The target is prefoldin subunit beta from Methanosphaera.

Target sequence: MPQNIQEQLNQFQQVQQQAQSIAMQKQTLTLQINESKKALDELSKTADDQDVYKTAGPLLIKTTKTDSEADLKDSIEMLEIRQKTIEKQEKRITGKLEELQKNLQEAMSQMKQ

Starting nanobody, numbered sequentially along the chain: EVQLQESGGGLVQAGGSLRLSCAASGRTGGLYMMGWFRQAPGKEREFVAEIRLSNGNTYYADSVKGRFTISRDNAKNTVYLQMNSLKPEDTAVYYCAALGSGPVVTGYWGQGTQVTVSS

Folding the sequences together gives this model.
């Protein structure tokens, strides 16, 4: 394989691995956001004076509805901001993959001529 | 339950450097990730950098990659943000952030420290 095609192929593979890592991170963030929103929704159905518990490793620790709602809202905000960043990176890396794939196709086509 | 305290903000000229610190106190044993977010006037809060506490893996926003470095001091439950080659666009309130493990992830915010980069 000519050296410049091999270099382009290597670059494509590196960017492909980055795209896979970004997709996995996005999936994890989506799951974490959905679980936090589900917990917040369940809290909305709970009486203000009802006992609420959270886990701390193997322990259950008593807390309040008010504190739990505030904590979940803070968590969702943080996770959604991070999701926005990862979505921008996914868009950029996907565009870079398409560009590299086009360049490889052009280089291989020129070799036939 | 977890309190985050930022320090190290200030006024600096473009091209300069600052080092931010964030100390975590309280029930810190469940924290698995710490990081930095920032909010410029009139803009939404945005992600800057994070470090996973178990293995030290880091992740950066594209706008700061290569200029900012996040690091940690395990002995003090403290993370740092070394900010080099600062630009006026980096002017913002910088917030320390932490994530705690559990069936549902728990997030914590600091109060913020102002960074102002003059041209």
């Amino acid at each position: 394989m000519p050296q410049n095609i091999q270099e382009q192929l290597n670059q494509f593979q590196q960017v492909q691995q980055q795209a896979q890592s970004i997709a996995m991170q996005k999936q994890t963030l989506t799951l974490q956001i959905n679980e936090s929103k589900k917990a917040l929704d369940e809290l909305s159905k709970t009486a203000d004076d009802q006992d609420v518990y959270k886990t701390a490793g193997p322990l259950l620790i008593k807390t309040t509805k008010t504190d739990s709602e505030a904590d979940l809202k803070d968590s969702i905000e943080m996770l959604e901001i991070r999701q926005k960043t990862i979505e921008k990176q996914e868009k950029r890396i996907t565009g870079k993959l398409e560009e590299l794939q086009k360049n490889l196709q052009e280089a291989m086509s020129q070799m036939k001529q | 339950e977890v309190q985050l305290q930022e320090s190290g903000g200030g006024l600096v000229q473009a091209g300069g450097s600052l080092r931010l610190s964030c100390a975590a106190s309280g029930r810190t044993g469940g924290l698995y990730m710490m990081g930095w977010f920032r909010q410029a006037p009139g803009k939404e809060r945005e992600f800057v950098a994070e470090i996973r506490l178990s293995n030290g893996n880091t992740y950066y926003a594209d706008s700061v990659k290569g200029r900012f470095t996040i690091s940690r001091d395990n002995a003090k439950n403290t993370v740092y943000l070394q900010m080099n080659s600062l630009k006026p666009e980096d002017t913002a309130v910088y917030y320390c952030a932490a994530l705690g493990s559990g069936p549902v992830v728990t997030g914590y915010w600091g109060q913020g420290t102002q960074v102002t980069v003059s041209s």

All structures here are computed rather than measured, as is every verdict on whether an edit strengthens, weakens or preserves binding.

When G102L is modeled, the complex with the target is greatly destabilized. G102 sits in the binder's CDR3 and only grazes target T55, and with leucine there the nanobody has no reliable placement. The loop, as it stands, may need glycine's flexibility or small size. The starting design remains the incumbent.

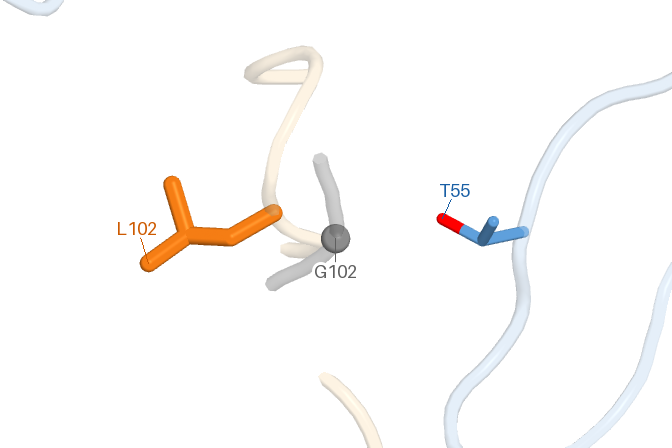
G102L beside target T55, with the old side chain in gray, the new one in orange and the target's residues in blue. Here and below, any dashes link polar atoms that lie close in one sampled model; the text follows the consensus of the predictions, so the two can differ.

The G102F/V104T variant is predicted to engage the target far less strongly than the incumbent does. In CDR3, an aromatic ring replaces the glycine near target T55, and the valine resting on target S36 trades a methyl for a hydroxyl. No convincing complex forms, and the two effects cannot be separated. Neither edit is kept.

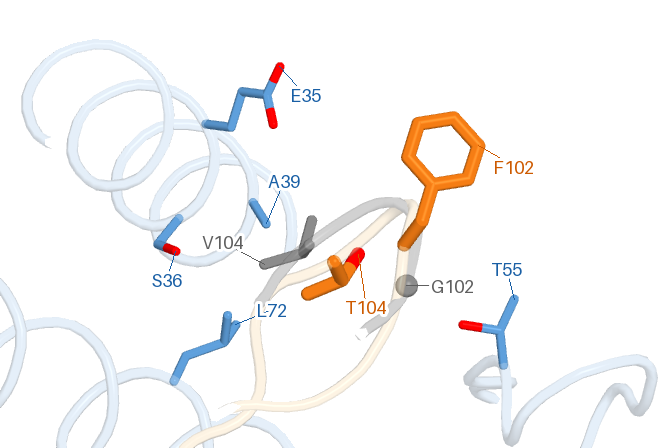
G102F/V104T with target E35, S36, A39, T55 and L72.

Relative to the incumbent, V104H is expected to make the nanobody a much poorer binder. The compact valine lies against target S36, on a helix, whereas the histidine variant finds no settled position. A larger, more polar ring may fit badly against that helical surface, and the edit is dropped.

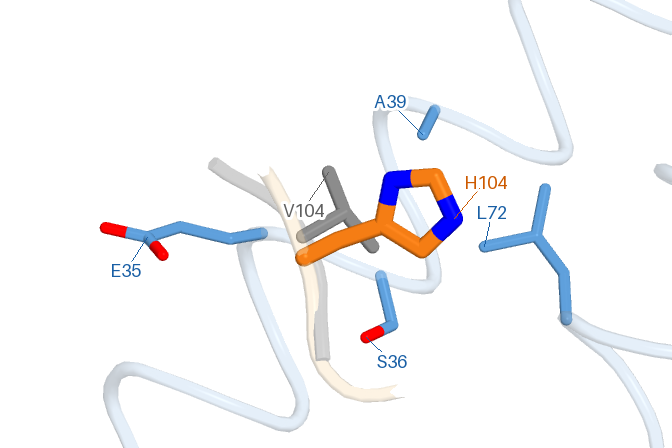
V104H with target E35, S36, A39 and L72.

L99F likely makes the nanobody a far looser binder than the incumbent. L99, in CDR3, makes a hydrophobic contact with target M78. Phenylalanine is hydrophobic too, yet the docking becomes uncertain, which suggests that shape matters here and a rigid ring cannot stand in for the branched chain. Leucine stays.

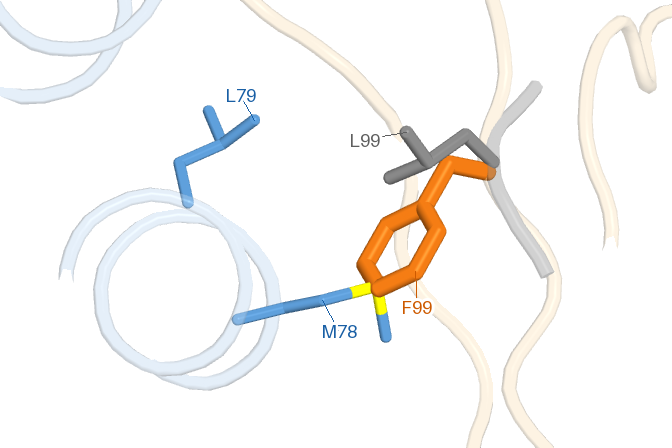
L99F, superimposed on the earlier design's pose, with target M78 and L79.

Relative to the incumbent, Y32F is predicted to bind worse. The binder's Y32, in CDR1, only brushes the target's Q32, but removing its hydroxyl leaves the complex poorly defined. That hydroxyl may be a useful polar partner for the glutamine amide, although so faint a contact hardly establishes it. Tyrosine is retained.

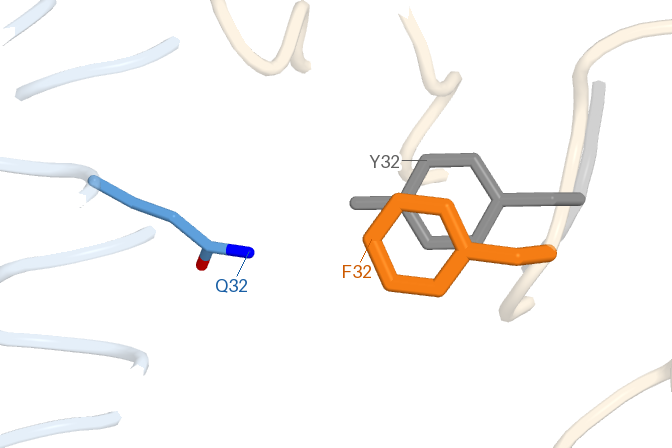
The binder's Y32F beside the target's Q32.

Swap in T106S and the modeled nanobody binds about as well as the incumbent. Threonine and serine at this CDR3 position both skim target S75, so the lost methyl seems to do little. Elsewhere, binder Y59 picks up a contact with target Q25, to no evident advantage. The incumbent stands.

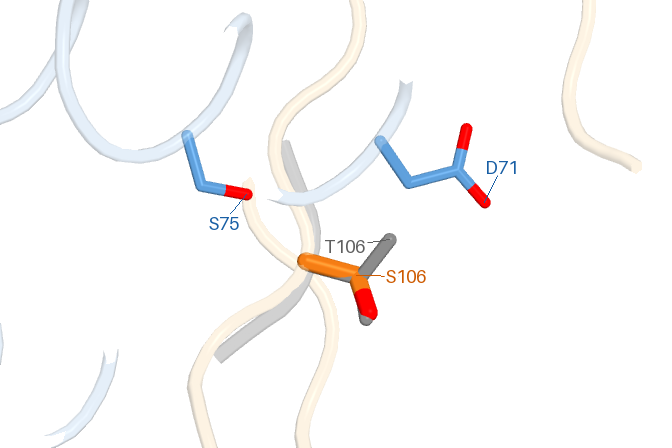
T106S with target D71 and S75.

When E50L/Y59D is modeled, the complex is severely destabilized. Both positions are in CDR2, where E50 forms a salt bridge with target R82 and Y59 lies against target I86 and Q89. Leucine cannot pair with arginine, and aspartate replaces a broad ring with a short, charged group. Either could explain why no dependable binding mode emerges, and both are discarded.

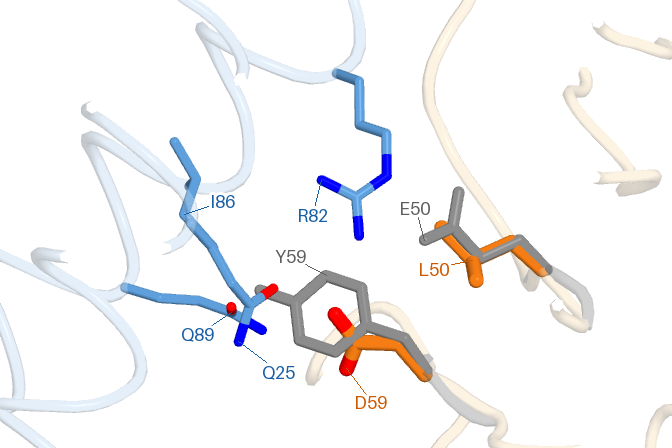
E50L/Y59D, superimposed on the earlier design's pose, with target Q25, R82, I86 and Q89.

The Y32L/Y59T variant is computed to engage the target less strongly than the incumbent does. Binder L32 loses the tyrosine's light touch on target Q32, while T59 gives up target I86 and Q89 and only just reaches R82. Farther off, binder E1 loses its salt bridge to target K54 and sits near the like-charged D67, and the backbone hydrogen bond from binder G107 to target S75 disappears. Removing both rings seems to shift how the nanobody sits, and the pair is not kept.

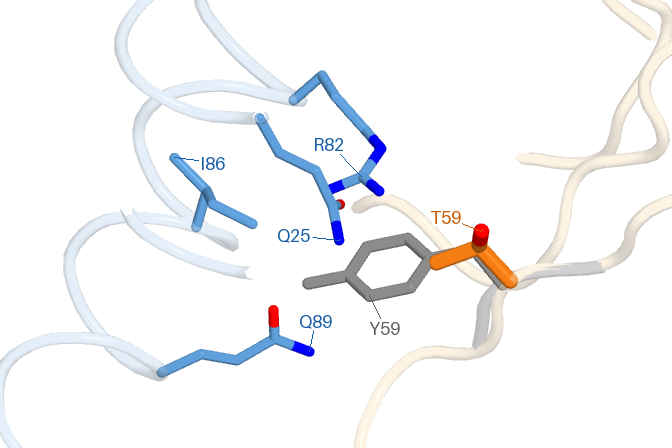
Y59T with target Q25, R82, I86 and Q89.

Against the incumbent, Y59R makes the nanobody a much poorer predicted binder. The ring that lay on target I86 and Q89 is gone, and the variant cannot be placed with any assurance. One plausible cause is the new positive charge near target R82, which could repel it or compete for binder E50. Y59 stays.

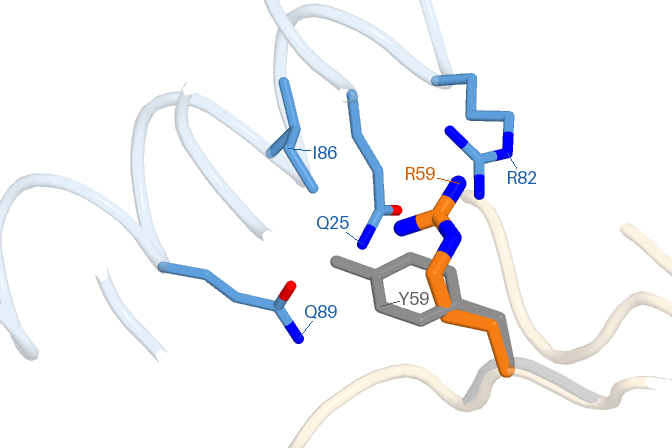
Y59R, superimposed on the earlier design's pose, with target Q25, R82, I86 and Q89.

R27K/G102A/P103L is expected to give a looser binder than the incumbent. R27 in CDR1 leans on target I61, while in CDR3 P103 rests on target T55 and G102 grazes it, so all three face the target's strands. The edits keep the charge at 27 but change the backbone preferences of the glycine-proline pair. With no well-defined complex, no single edit can be blamed, and none goes forward.

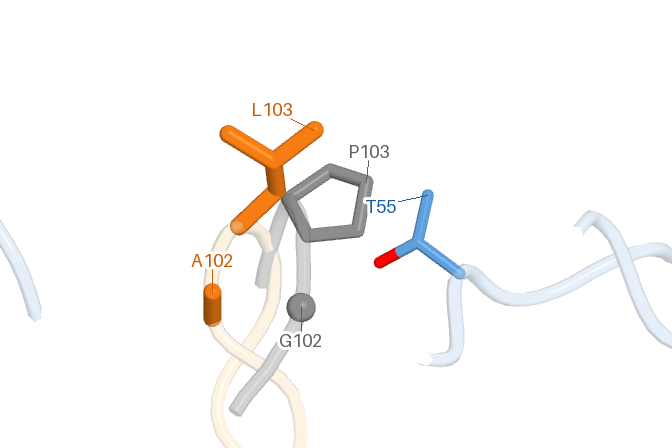
G102A/P103L beside target T55.

Relative to the incumbent, Y59I/T106S/Y108S is predicted to bind about the same. I59 exchanges packing on target I86 and Q89 for glancing contacts with Q25 and R82. In CDR3, S106 skims target D71 as well as S75, and S108 skims target D74 as well as M78. Binder G107 trades its hydrogen bond to target S75 for one to the backbone of D71, binder V104 gains target L72, and binder W109 hydrogen-bonds to target E77. Gains and losses appear to cancel, so the ring at 59 is dispensable in this combination. The incumbent is unchanged.

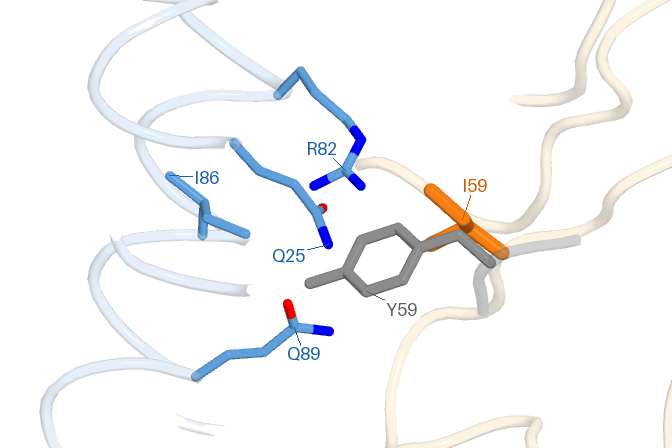
Y59I with target Q25, R82, I86 and Q89.

Swap in P103E/G107D/Y108W and the nanobody ends up a far weaker binder in the prediction. In the incumbent, P103 rests on target T55, the G107 backbone bonds to target S75, and Y108 brushes target M78, but the variant has no trustworthy docking. An aspartate near target D71 and D74 could be repelled, though the lost proline or the bulky tryptophan may matter as much. All three are dropped.

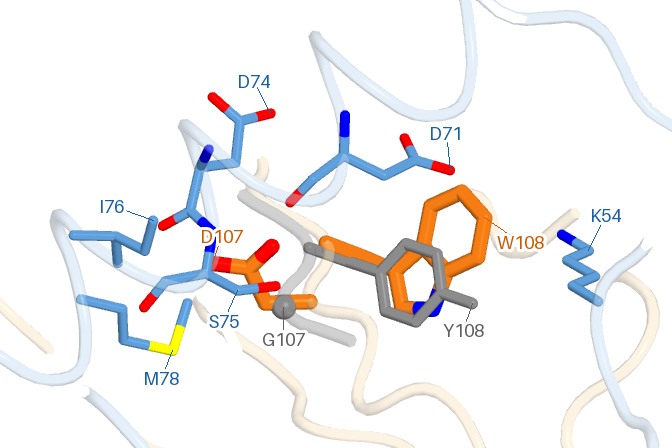
G107D/Y108W, superimposed on the earlier design's pose, with target K54, D71, D74, S75, I76 and M78.

When Y59R/G102Q/V105M is modeled, the complex is strongly destabilized. Long, flexible side chains replace the tyrosine on target I86 and Q89, the glycine by target T55 and the valine on target Q32, and no clear binding mode survives. Y59R was already very damaging alone, so this says little about the two CDR3 edits. The incumbent holds.

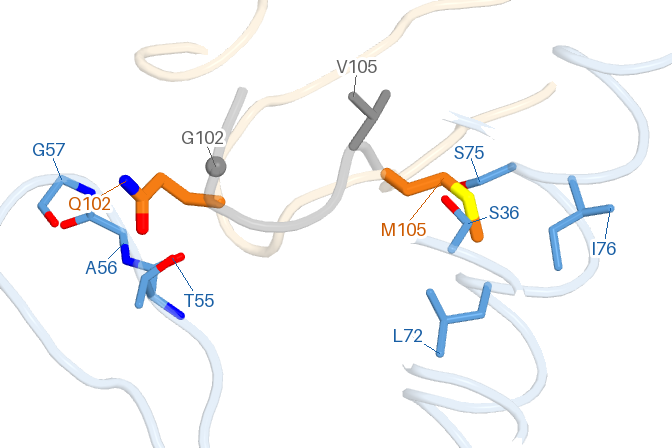
G102Q/V105M, superimposed on the earlier design's pose, with target residues including S36, T55, L72 and S75.

The A98N variant is predicted to engage the target much less strongly than the incumbent does. A98, at the base of CDR3, has only marginal contact with target M78, so the contacts do not explain why asparagine leaves the nanobody without a definite position. Perhaps the larger polar group disturbs the loop's own fold. Alanine stays.

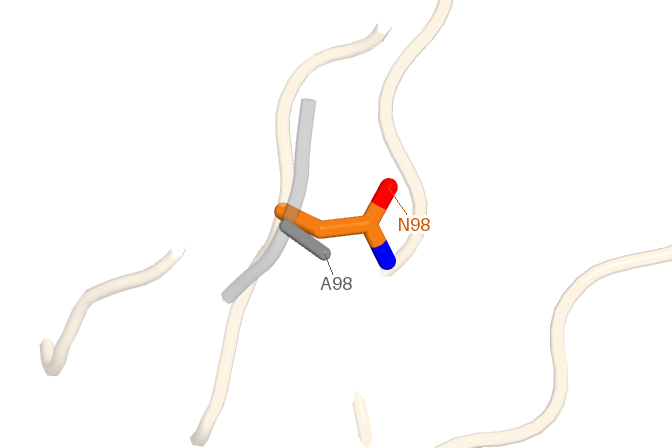
A98N, with no target residue near enough to be drawn.

Relative to the incumbent, V105P makes the nanobody a better predicted binder. Proline keeps the valine's contact with target Q32, adds packing against target L79, and makes a backbone hydrogen bond to target S75. Its CDR3 neighbors adjust: the G102 backbone bonds to target Q32 and V104 meets target E35, while P103 leaves target T55. The ring probably steadies the loop in a shape that suits the helices while offering them a compact nonpolar surface. This variant becomes the incumbent.

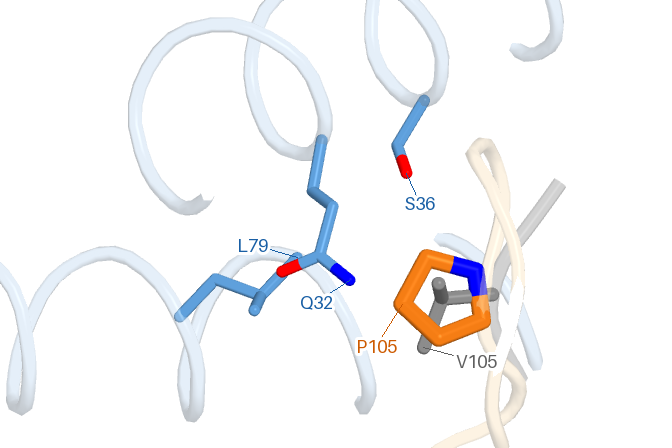
V105P with target Q32, S36 and L79.

R52H/G102L is expected to make the nanobody a tighter binder than the new incumbent. In CDR2, R52 only grazed target Q25, and histidine has no lasting contact. At 102, the backbone hydrogen bond moves from target Q32 to T55. Binder E50 now packs against target R82 and binder D62 hydrogen-bonds to target Q89, although binder K65 comes near the like-charged target R92. CDR3 also gives up the contacts of V104, P105 and G107 with target S36, L79 and S75, respectively.

G102L alone was very harmful in the starting design, so context matters. P105 may have reshaped the loop to accommodate leucine, but a contribution from R52H cannot be excluded. Both edits join the incumbent.

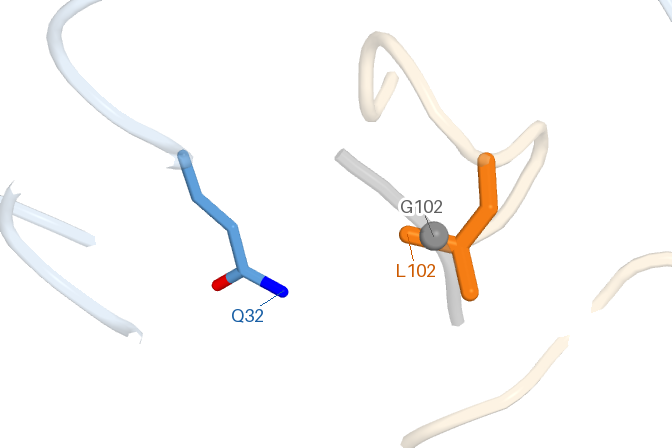
G102L beside target Q32.

Relative to the incumbent, G30S/V104T/T106R is predicted to bind better. Where T106 lay against target D71, arginine extends along both D71 and L72 and hydrogen-bonds to target S68. A long, positive side chain plausibly suits this acidic stretch of helix. T104 trades the valine's packing on target E35 for light contacts with E35, S36, A39 and L72, and S30 in CDR1 just reaches target T55 and A56, where glycine had no regular partner. In addition, the binder's S101 backbone bonds to target T55, P105 regains target L79, and Y108 settles on target D71. Arginine shows the clearest direct gain, but it is not isolated, and all three edits are carried forward.

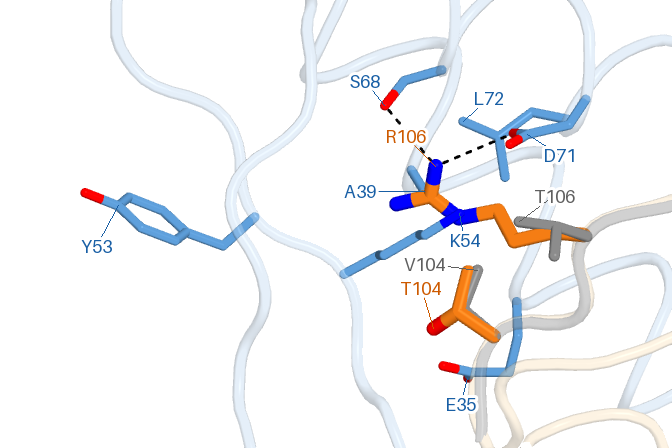
V104T/T106R with target residues including E35, A39, S68, D71 and L72.

Swap in H52Q/R106T/G107A and the modeled nanobody ends up a far weaker binder than the incumbent. Returning to threonine at 106 gives up target S68, D71 and L72 for a faint touch on S75. A107 nestles against target D74, S75 and M78, but its backbone bond switches from target D71 to S75, and Q52 merely brushes target R82. Binder R27 and E50 lose their packing on target I61 and R82, and binder D62 loses its hydrogen bond to target Q89 while gaining contact with R92. The result fits a useful role for R106, though the added methyl at 107 could also displace the loop. None of these edits is kept.

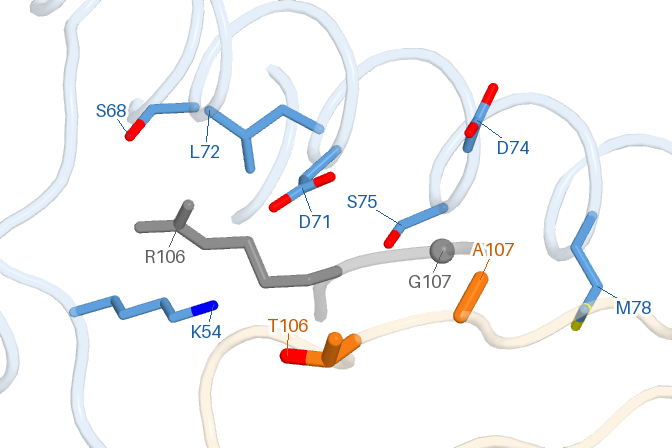
R106T/G107A with target residues including S68, D71, L72, D74, S75 and M78.

When R27K/P105A is modeled, the complex is greatly destabilized. The incumbent's R27 leans on target I61, and its P105 fits against target Q32 and L79 with backbone hydrogen bonds to S36 and S75. The variant has no credible placement. Losing the proline's rigidity is a reasonable explanation, given what V105P did alone, but R27K appears only in losing combinations and may share the blame. The incumbent is retained.

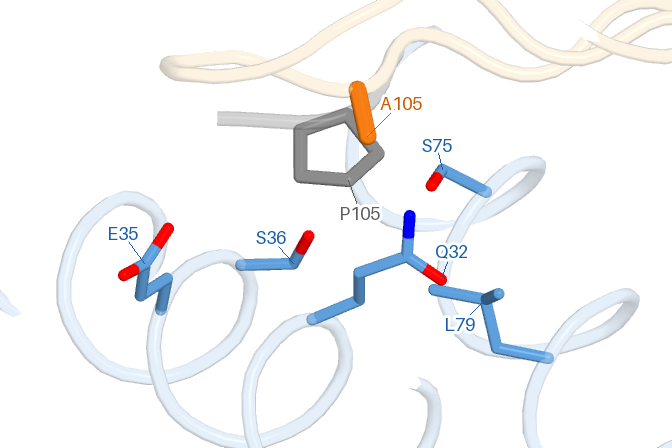
P105A with target Q32, E35, S36, S75 and L79.

The best design overall carries G30S/R52H/G102L/V104T/V105P/T106R. It is predicted to bind far better than the starting nanobody, with a confidently modeled interface.

Final sequence: EVQLQESGGGLVQAGGSLRLSCAASGRTGSLYMMGWFRQAPGKEREFVAEIHLSNGNTYYADSVKGRFTISRDNAKNTVYLQMNSLKPEDTAVYYCAALGSLPTPRGYWGQGTQVTVSS

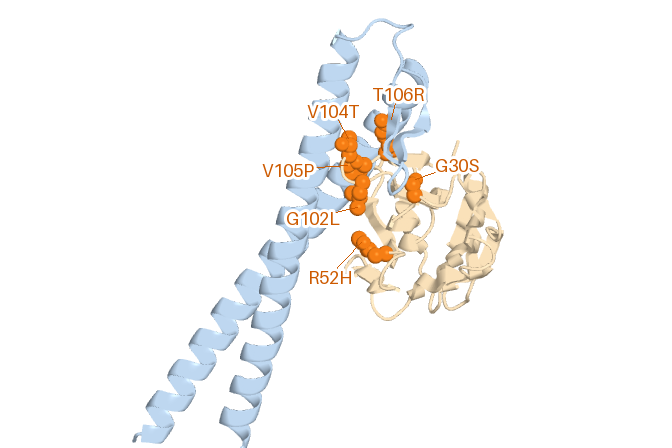
The whole final complex, with the target in pale blue, the binder in pale orange and the side chains that differ from the start as orange spheres.

The predictions favor a binder that covers the target's hydrophobic helical patch at M78, L79 and I81. The nanobody does so with framework F37, R45 and W109 and with CDR3 A97, L99 and P105. Around that patch, binder E1, E44, E50 and D62 form salt bridges with target K54, K84, R82 and R92, respectively, and binder R27 lies on target I61. The framework residues were never edited, so their importance is inferred from contacts alone.

In CDR3, the models prefer alanine at 98, leucine at 99 and proline at 105, the only edit shown to help by itself. With less certainty, because the edits came in groups, they favor a long, basic arginine at 106 along target S68, D71 and L72, glycine at 107 against the backbone of target D71, and a loop shape that lets binder 101 and 102 hydrogen-bond to target T55. In CDR1, tyrosine is preferred to phenylalanine at binder 32, and in the final model it hydrogen-bonds to the target's Q32.

The predictions argue against asparagine at binder 98, aromatic rings at 99 or 104 and arginine at 59. They also disfavor the combinations that remove the acid at 50 or add one at 59, 103 or 107. Each of these warnings applies to the background in which it was seen, since G102L and V104T both appear in failing variants of the starting design and in improving ones once P105 is present.